The site chosen on archaeal 30S ribosomal protein S15 poses a problem of charge and water. Its helices and loops carry many acidic side chains among a few nonpolar ones, and a binder must make up for any water it strips from those carboxylates. The binder here is a nanobody, numbered sequentially along its chain, as is the target. All structures and binding effects are computed rather than measured, and may be mistaken.

Target sequence: MARWKTGKRPSKGRRPPAQPQKRIKKLNESRQVHFKYDLSRILSETDLEEGQKNSLTASLLVISTRRGIAEAKEYLKGKVEDGVIDESLYDKITSLLDRYSKWR

Starting nanobody: QVQLQESGGGLVQPGGSLRLSCAASGSDTRFSMMGWYRQDPGKGRELVALITRGGRIKYAGSVKGRFTISRDNAKNTVYLEMSSLKPEDTAVYYCNAQRRRVGKPRQDFWGQGTQVTVSS

Predicted structure:
Amino acid sequence: MARWKTGKRPSKGRRPPAQPQKRIKKLNESRQVHFKYDLSRILSETDLEEGQKNSLTASLLVISTRRGIAEAKEYLKGKVEDGVIDESLYDKITSLLDRYSKWR
Amino acid sequence: QVQLQESGGGLVQPGGSLRLSCAASGSDTRFSMMGWYRQDPGKGRELVALITRGGRIKYAGSVKGRFTISRDNAKNTVYLEMSSLKPEDTAVYYCNAQRRRVGKPRQDFWGQGTQVTVSS
Repeated sequence: MARWKTGKRPSKGRRPPAQPQKRIKKLNESRQVHFKYDLSRILSETDLEEGQKNSLTASLLVISTRRGIAEAKEYLKGKVEDGVIDESLYDKITSLLDRYSKWR
Repeated sequence: QVQLQESGGGLVQPGGSLRLSCAASGSDTRFSMMGWYRQDPGKGRELVALITRGGRIKYAGSVKGRFTISRDNAKNTVYLEMSSLKPEDTAVYYCNAQRRRVGKPRQDFWGQGTQVTVSS
């Protein structure tokens, strides 16, 4: 006869709609200390001034935790366009952001 | 669609000074770098100075301490203040602008050049 897969459902005690979707990737805050450490190692290989390294680090942390990974990547694209970082460094940092990201 | 217009070249005695300017016009003039190269006849172009949009500067060793590069991002203009000029600074000076975007090849734009002659 009718089965659960044919659309009949109890109205009580059931879990929410069937598709929990993560909408935005953000930096995984439980891994933030390790992200910051690995980022500092990447930046130590550059000739950037310490103020620029600190500003990049602070901005990336705020943007990636509060807005998302996509917004952090857009921020970095602007830094390439302004000549602050090259595309090689962009690739390294975006890979790091992806490694430490989490759907939310 | 991008044009670079140099000005300020000319003839000057050794020890003299000149100020070069280069104004960019056209579409999409947000350049990551602007600067100057120079070329003697029959030789390749050599870097003189580059400046990023954020103000980081690189000079050729032969001009450090004598030349100063600056840039006005609002006017899309780069300047080269040349002082203590020597006969070996005689060259055609070319303005260069570079556009960099993630995932796209670097674009280089060049002016037509301005002659600087340093002679007694």

In the starting model, the binder's Arg30 (CDR1) and Arg53 (CDR2) form salt bridges with target Asp82, and Arg56 (CDR2) pairs with target Asp47. In CDR3, Arg101 rests on target Glu81, Val102 lies against target Lys77, Val80 and Tyr90, and the Gly103 backbone hydrogen-bonds to target Glu87. Each variant is built on and compared with the template, the best design up to that point.

## Variant 1: R30I and S32Y

With these CDR1 substitutions, predicted binding is far weaker, and no reliable complex emerges. Isoleucine cannot keep Arg30's salt bridge to target Asp82. Tyrosine may also be too bulky where Ser32 grazes target residues Val80 to Gly83.

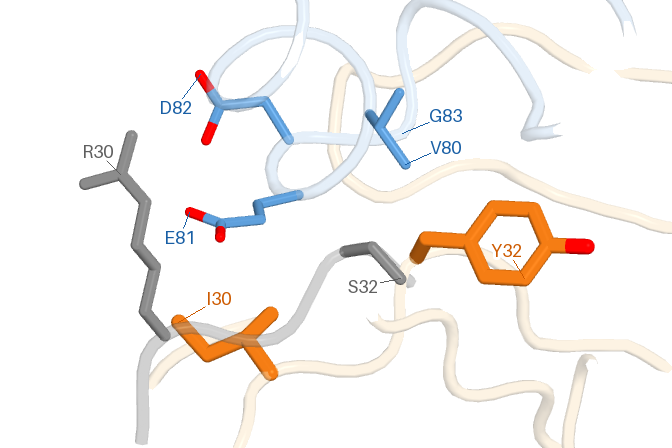
R30I and S32Y are shown by target Val80, Glu81, Asp82 and Gly83, with old side chains gray, new ones orange and target residues blue. Throughout, dashed lines are the polar contacts of just the one model drawn; the text goes by what most predictions agree on, which may be fewer bonds.

## Variant 2: T52N

T52N, in CDR2, outperforms the template in silico. Thr52 only brushes target Asp82 and Gly83, whereas asparagine lies against Gly83 and hydrogen-bonds to its backbone. Glycine leaves the main chain exposed, and the longer amide plausibly reaches it more easily. Binder Arg101 also gains a salt bridge with target Glu81. This variant becomes the template.

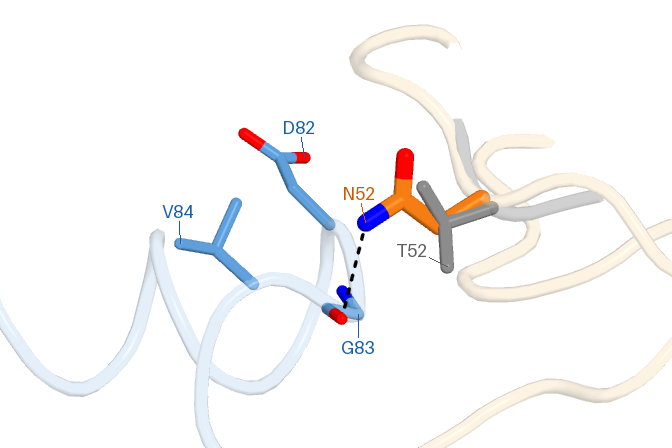
T52N is shown beside target Asp82, Gly83 and Val84.

## Variant 3: S32D and R53W

This pair is far less likely to bind, by the model, and yields no dependable pose. In the template, Ser32 shares a main-chain hydrogen bond with target Glu81, and Arg53 meets target Asp82 through backbone and charge. Adding a carboxylate while removing a cation probably suits this acidic surface poorly.

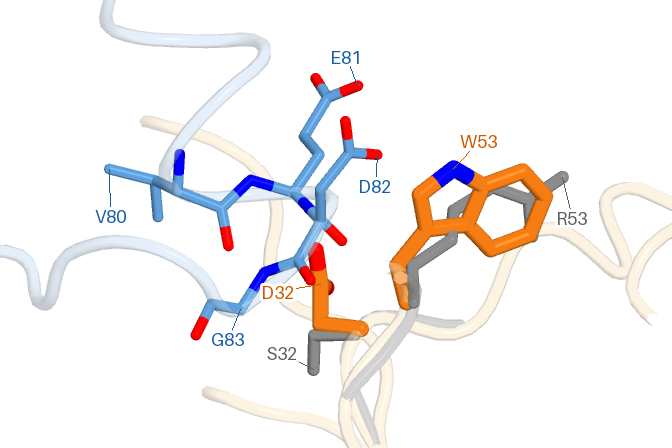
S32D and R53W are laid onto the earlier design's pose, near target Val80 to Gly83.

## Variant 4: R30Y and G54A

Predicted binding is stronger with R30Y in CDR1 and G54A in CDR2. Tyr30 replaces the salt bridge to target Asp82 with a hydrogen bond and rests against target Glu81, while Ala54 only skims target Asp82 and Val84. Binder Ser32 gains a hydrogen bond to the Glu81 backbone, and binder Met33 settles on target Gly83.

The salt bridges of binder Arg56 and Arg101 disappear, suggesting that close fit can outweigh charge pairing here. Neither substitution is tested alone, and both are carried forward.

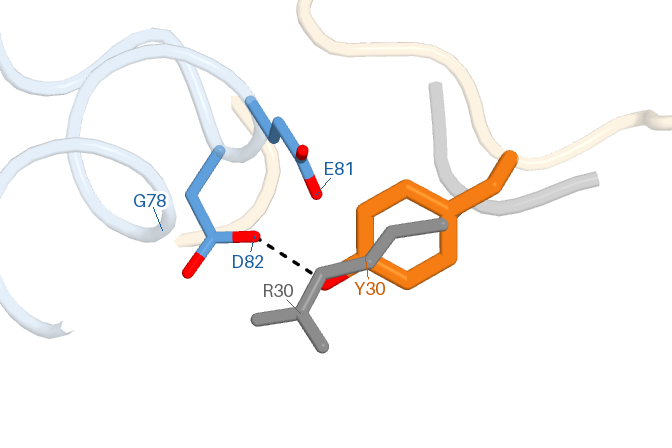
R30Y is shown with target Gly78, Glu81 and Asp82.

## Variant 5: S32N and R101L

Combining S32N with R101L in CDR3 underperforms severely in silico, leaving no credible pose. Asparagine may not fit where Ser32 bonds to the backbone of target Glu81. Arg101 has only glancing contacts in this template, but its charge could still complement target Glu81 and Glu87.

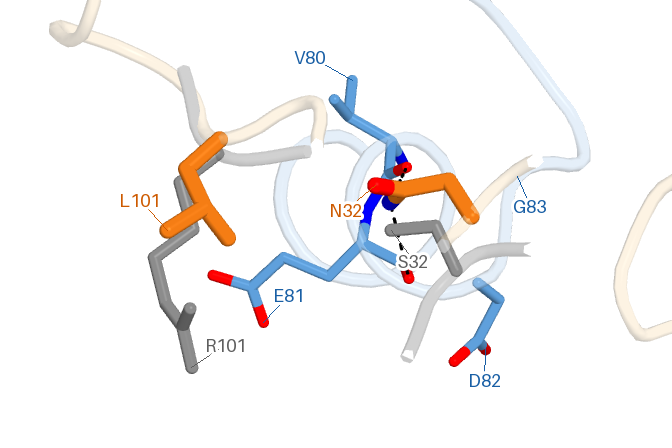
S32N and R101L are shown with target Val80 to Gly83.

## Variant 6: S32T

S32T leaves predicted binding essentially unchanged. Threonine retains a hydroxyl, keeps the hydrogen bond to the backbone of target Glu81 and presses against that residue. Binder Arg56 regains its salt bridge with target Asp47, while Met33 loses contact with target Gly83. An extra methyl group appears tolerable, but the template keeps serine.

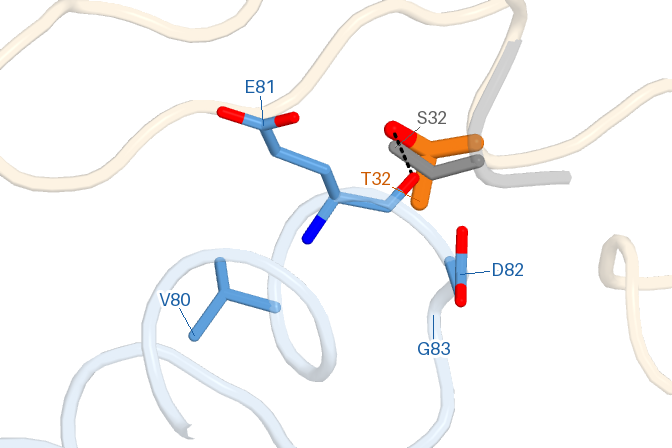
S32T is shown next to target Val80 to Gly83.

## Variant 7: R53F and K104N

By the model, R53F with K104N in CDR3 is much less likely to bind. Phe53 preserves arginine's packing and main-chain bond with target Asp82, and residue 104 still only grazes target Glu87. Binder Arg56 shifts from the target's Asp47 backbone to Glu49 and Gln52. These contacts hardly explain the drop, though losing two positive charges near an acidic surface might.

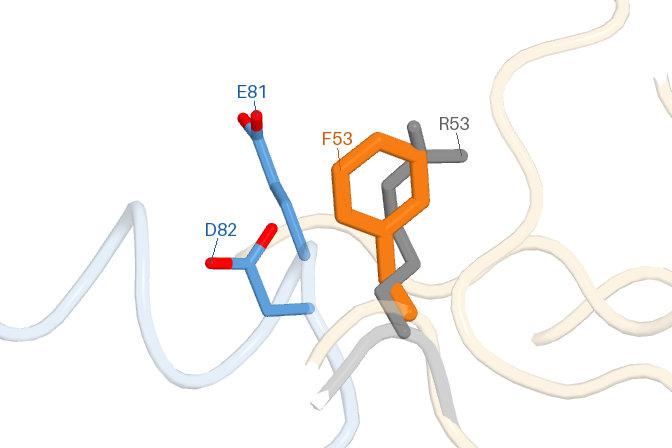
R53F is shown beside target Glu81 and Asp82.

## Variant 8: S32Y and R101D

Predicted binding falls sharply for this pair, and the model cannot place the nanobody with confidence. Tyrosine may crowd the spot where Ser32 bonds to the target's Glu81 backbone, and Asp101 could be repelled by target Glu81 and Glu87.

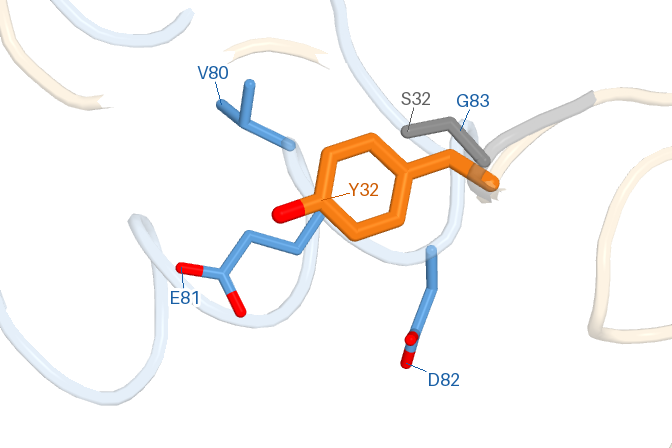
S32Y is overlaid on the earlier design's pose, by target Val80 to Gly83.

## Variant 9: N52R and V102T

N52R with V102T in CDR3 underperforms by a wide margin in silico. Arg52 keeps asparagine's contacts with target Gly83, and Thr102 still sits against target Lys77, Val80 and Tyr90. Elsewhere, the binder's Gly103 loses its bond to target Glu87 and Met33 leaves target Gly83, despite new polar contacts from Ala54 and Arg56. Threonine is shaped like valine, so one possible cost is placing a hydroxyl against a largely nonpolar patch.

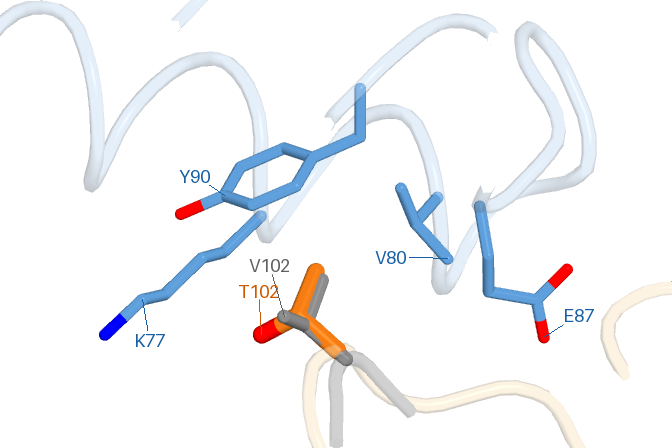
V102T is shown against target Lys77, Val80, Glu87 and Tyr90.

## Variant 10: N52D and G103E

These substitutions, in CDR2 and CDR3, make predicted binding much weaker. Asp52 still touches target Gly83 but loses the hydrogen bond, consistent with a carboxylate lacking the amide's donor group. Glu103 forfeits glycine's backbone bond to target Glu87 and finds no stable partner. Binder Arg56 also releases the target's Asp47 backbone. Charge repulsion may contribute at both substituted positions.

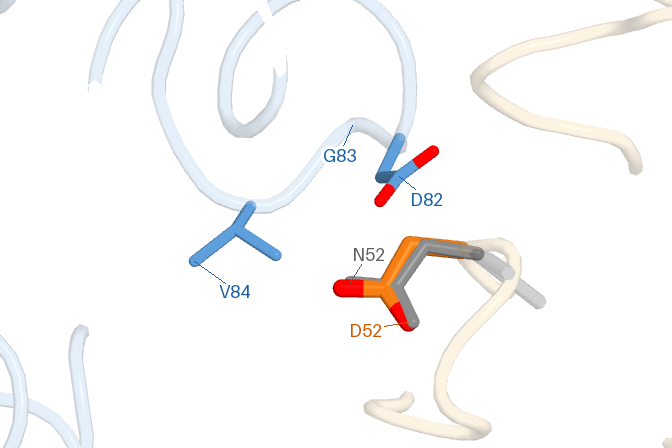
N52D is shown near target Asp82, Gly83 and Val84.

## Variant 11: Y30V and S32R

The model rates this CDR1 pair far less likely to bind and finds no convincing pose. Valine lacks the ring and hydroxyl with which Tyr30 engages target Glu81 and Asp82. Arginine offers a complementary charge, but may be too large for Ser32's place against the target backbone.

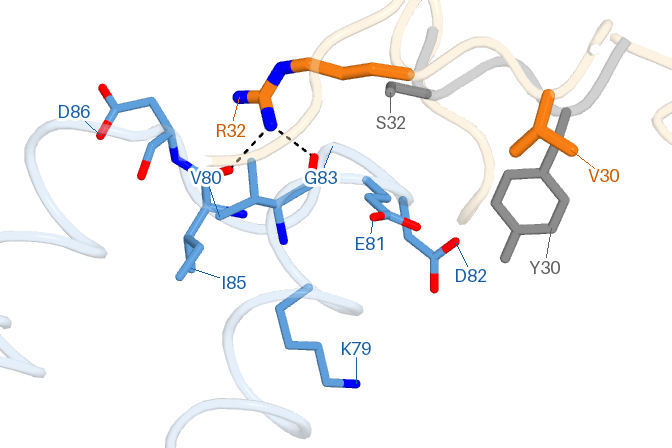
Y30V and S32R are shown with target Lys79 to Gly83, Ile85 and Asp86.

## Variant 12: R56H

R56H performs on a par with the template in silico. Arg56 bonds to the target's Asp47 backbone and leans on Leu48, whereas histidine bonds to target Gln52 and lies against Gln52 and Val84. This part of CDR2 seems able to exchange partners at little cost. Arginine is retained.

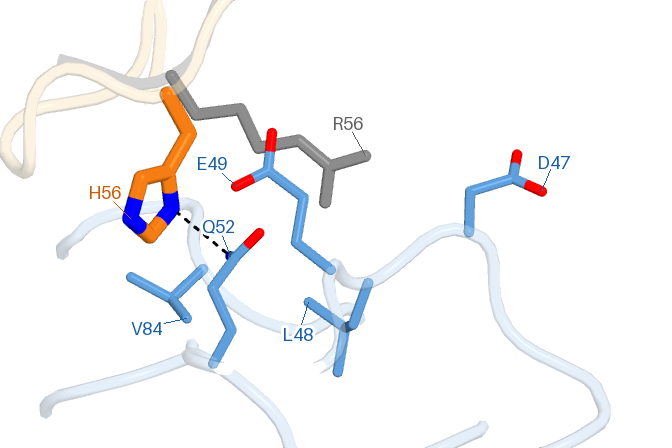
R56H is shown among target Asp47, Leu48, Glu49, Gln52 and Val84.

## Variant 13: S32P and V102N

Predicted binding is much weaker with S32P and V102N, and no trustworthy complex forms. Proline has neither a hydroxyl nor a backbone NH to offer target Glu81. Asparagine brings a polar amide to the patch of target Lys77, Val80 and Tyr90 that valine covers. Either change could be responsible.

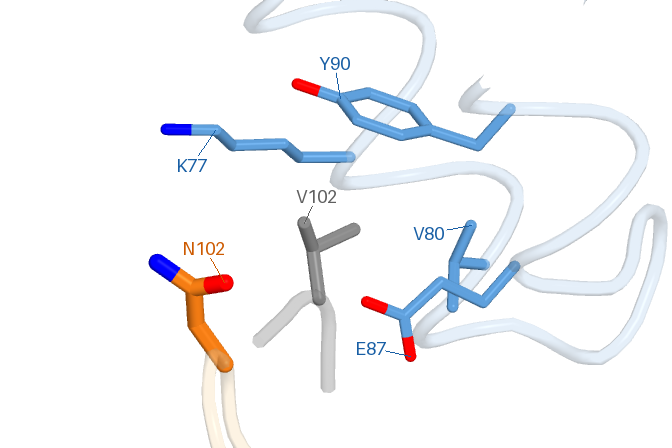
V102N is laid onto the earlier design's pose, facing target Lys77, Val80, Glu87 and Tyr90.

## Variant 14: N52S and V102S

The double serine variant greatly underperforms in silico, with its placement unresolved. Ser52 may be too short to reproduce asparagine's bond to target Gly83, and Ser102 offers less nonpolar surface to target Val80 and Tyr90.

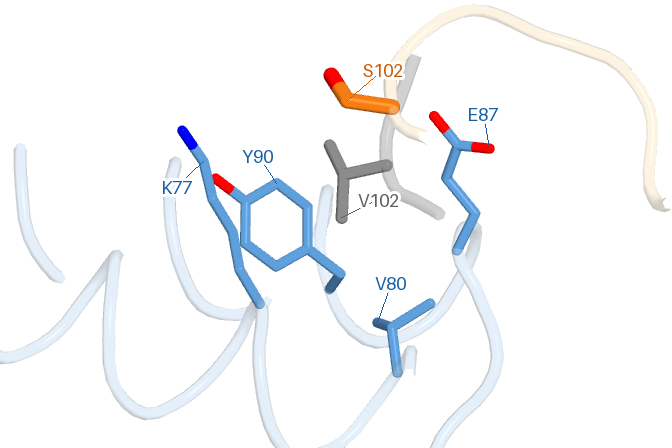
V102S is superimposed on the earlier design's pose, with target Lys77, Val80, Glu87 and Tyr90.

## Variant 15: S32N and R100D

S32N with R100D in CDR3 is far less likely to bind, by the model, which settles on no clear pose. Asparagine may disturb Ser32's bond to the target's Glu81 backbone. Arg100 only brushes target Val80 and Glu81, but aspartate would put a negative charge near that glutamate.

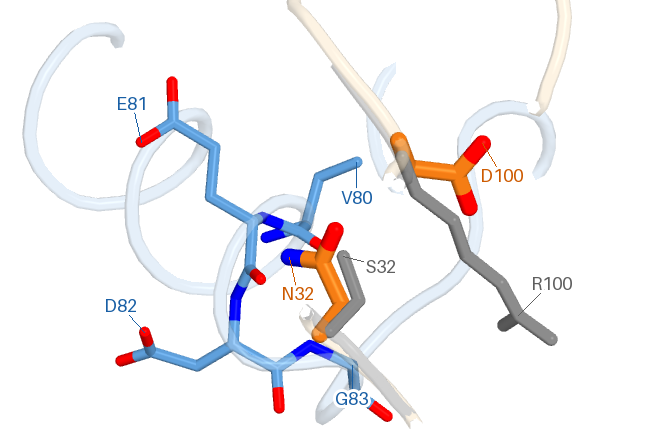
S32N and R100D are laid onto the earlier design's pose, near target Val80 to Gly83.

## Variant 16: R56Y and V102K

For this pair, predicted binding weakens greatly. Tyr56 trades contacts with target Asp47 and Leu48 for packing against Glu49 and Gln52. Lys102 forms salt bridges with target Glu87 and Asp91 and still touches Tyr90, but leaves Lys77 and Val80. The new ion pairs may not repay the lost nonpolar fit, although R56Y could share the cost.

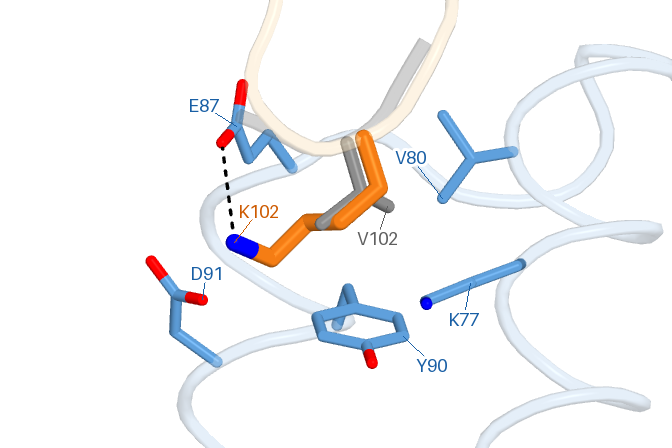
V102K is shown with target Lys77, Val80, Glu87, Tyr90 and Asp91.

## Variant 17: N52H and V102I

N52H with V102I underperforms heavily in silico and gives no reliable pose. Isoleucine keeps valine's nonpolar character, so polarity at position 102 cannot explain this result. The extra carbon may crowd target Val80 and Tyr90, or histidine may fit poorly where Asn52 meets target Gly83.

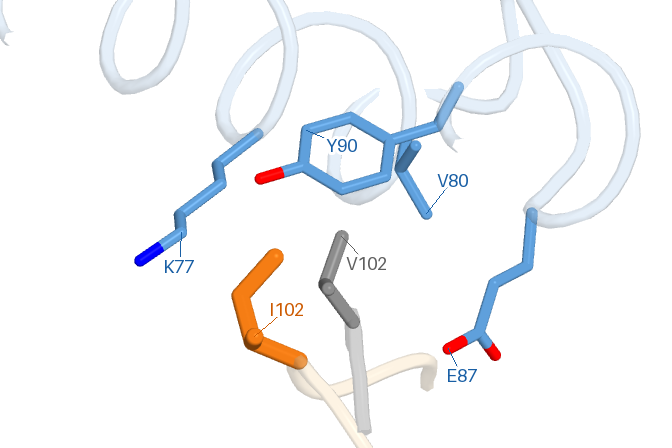
V102I is overlaid on the earlier design's pose, beside target Lys77, Val80, Glu87 and Tyr90.

## Variant 18: R100W and K104R

This CDR3 pair is more likely to bind, by the model. Where Arg100 only skims the surface, tryptophan lies against target Val80, Gly83, Ile85 and Asp86. Arg104, like lysine, stays positive and just grazes target Glu87, while binder Met33 loses contact with target Gly83. Covering nonpolar surface with the broad indole ring is a plausible source of the gain, though R100W is not tested alone. Both substitutions are kept.

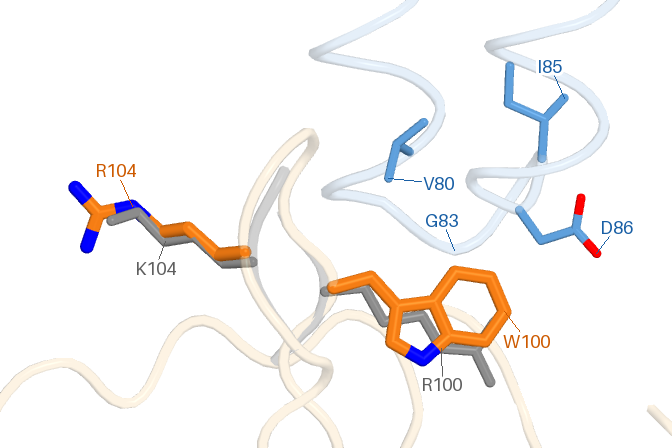
R100W and K104R are shown with target Val80, Gly83, Ile85 and Asp86.

## The resulting design

Variant 18 is the best design overall, carrying R30Y, T52N, G54A, R100W and K104R. Its interface is modelled with confidence, and its predicted binding is far stronger than that of the starting nanobody.

Final sequence: QVQLQESGGGLVQPGGSLRLSCAASGSDTYFSMMGWYRQDPGKGRELVALINRAGRIKYAGSVKGRFTISRDNAKNTVYLEMSSLKPEDTAVYYCNAQRWRVGRPRQDFWGQGTQVTVSS

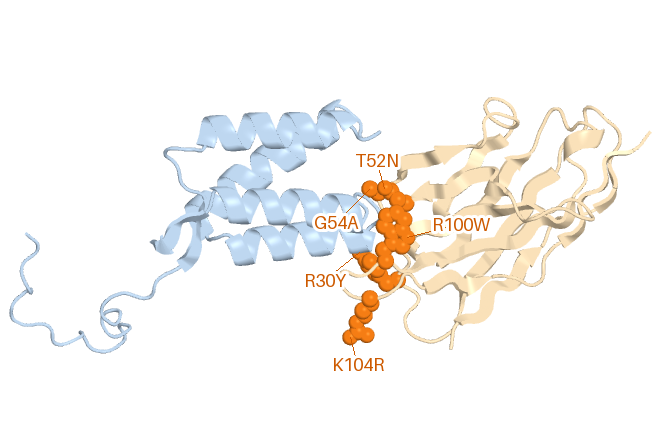
The final complex is shown with the target pale blue, the binder pale orange and side chains that differ from the start as orange spheres.

## What the target wants from a binder

The predictions favor a close fit around target residues Lys77 to Tyr90, combining backbone hydrogen bonds with nonpolar packing. On the binder, they favor tyrosine at 30 against target Glu81 and Asp82, serine or threonine at 32 for the Glu81 backbone, and asparagine at 52 for the Gly83 backbone. Arg53 lies on target Asp82, and Gly103 offers its backbone to target Glu87. Nonpolar cover comes from a large aromatic at 100, over target Val80 and Ile85, and a compact valine at 102, against target Lys77, Val80 and Tyr90. Position 56 accepts arginine or histidine.

The predictions disfavor added acidic residues, side chains larger than threonine or a proline at 32, replacement of Asn52 or Val102, and removal of the charges at 53, 101 and 104. These cautions all rest on paired substitutions, so individual costs remain uncertain. Positive charge seems useful near this site, but extra salt bridges do not by themselves ensure stronger predicted binding.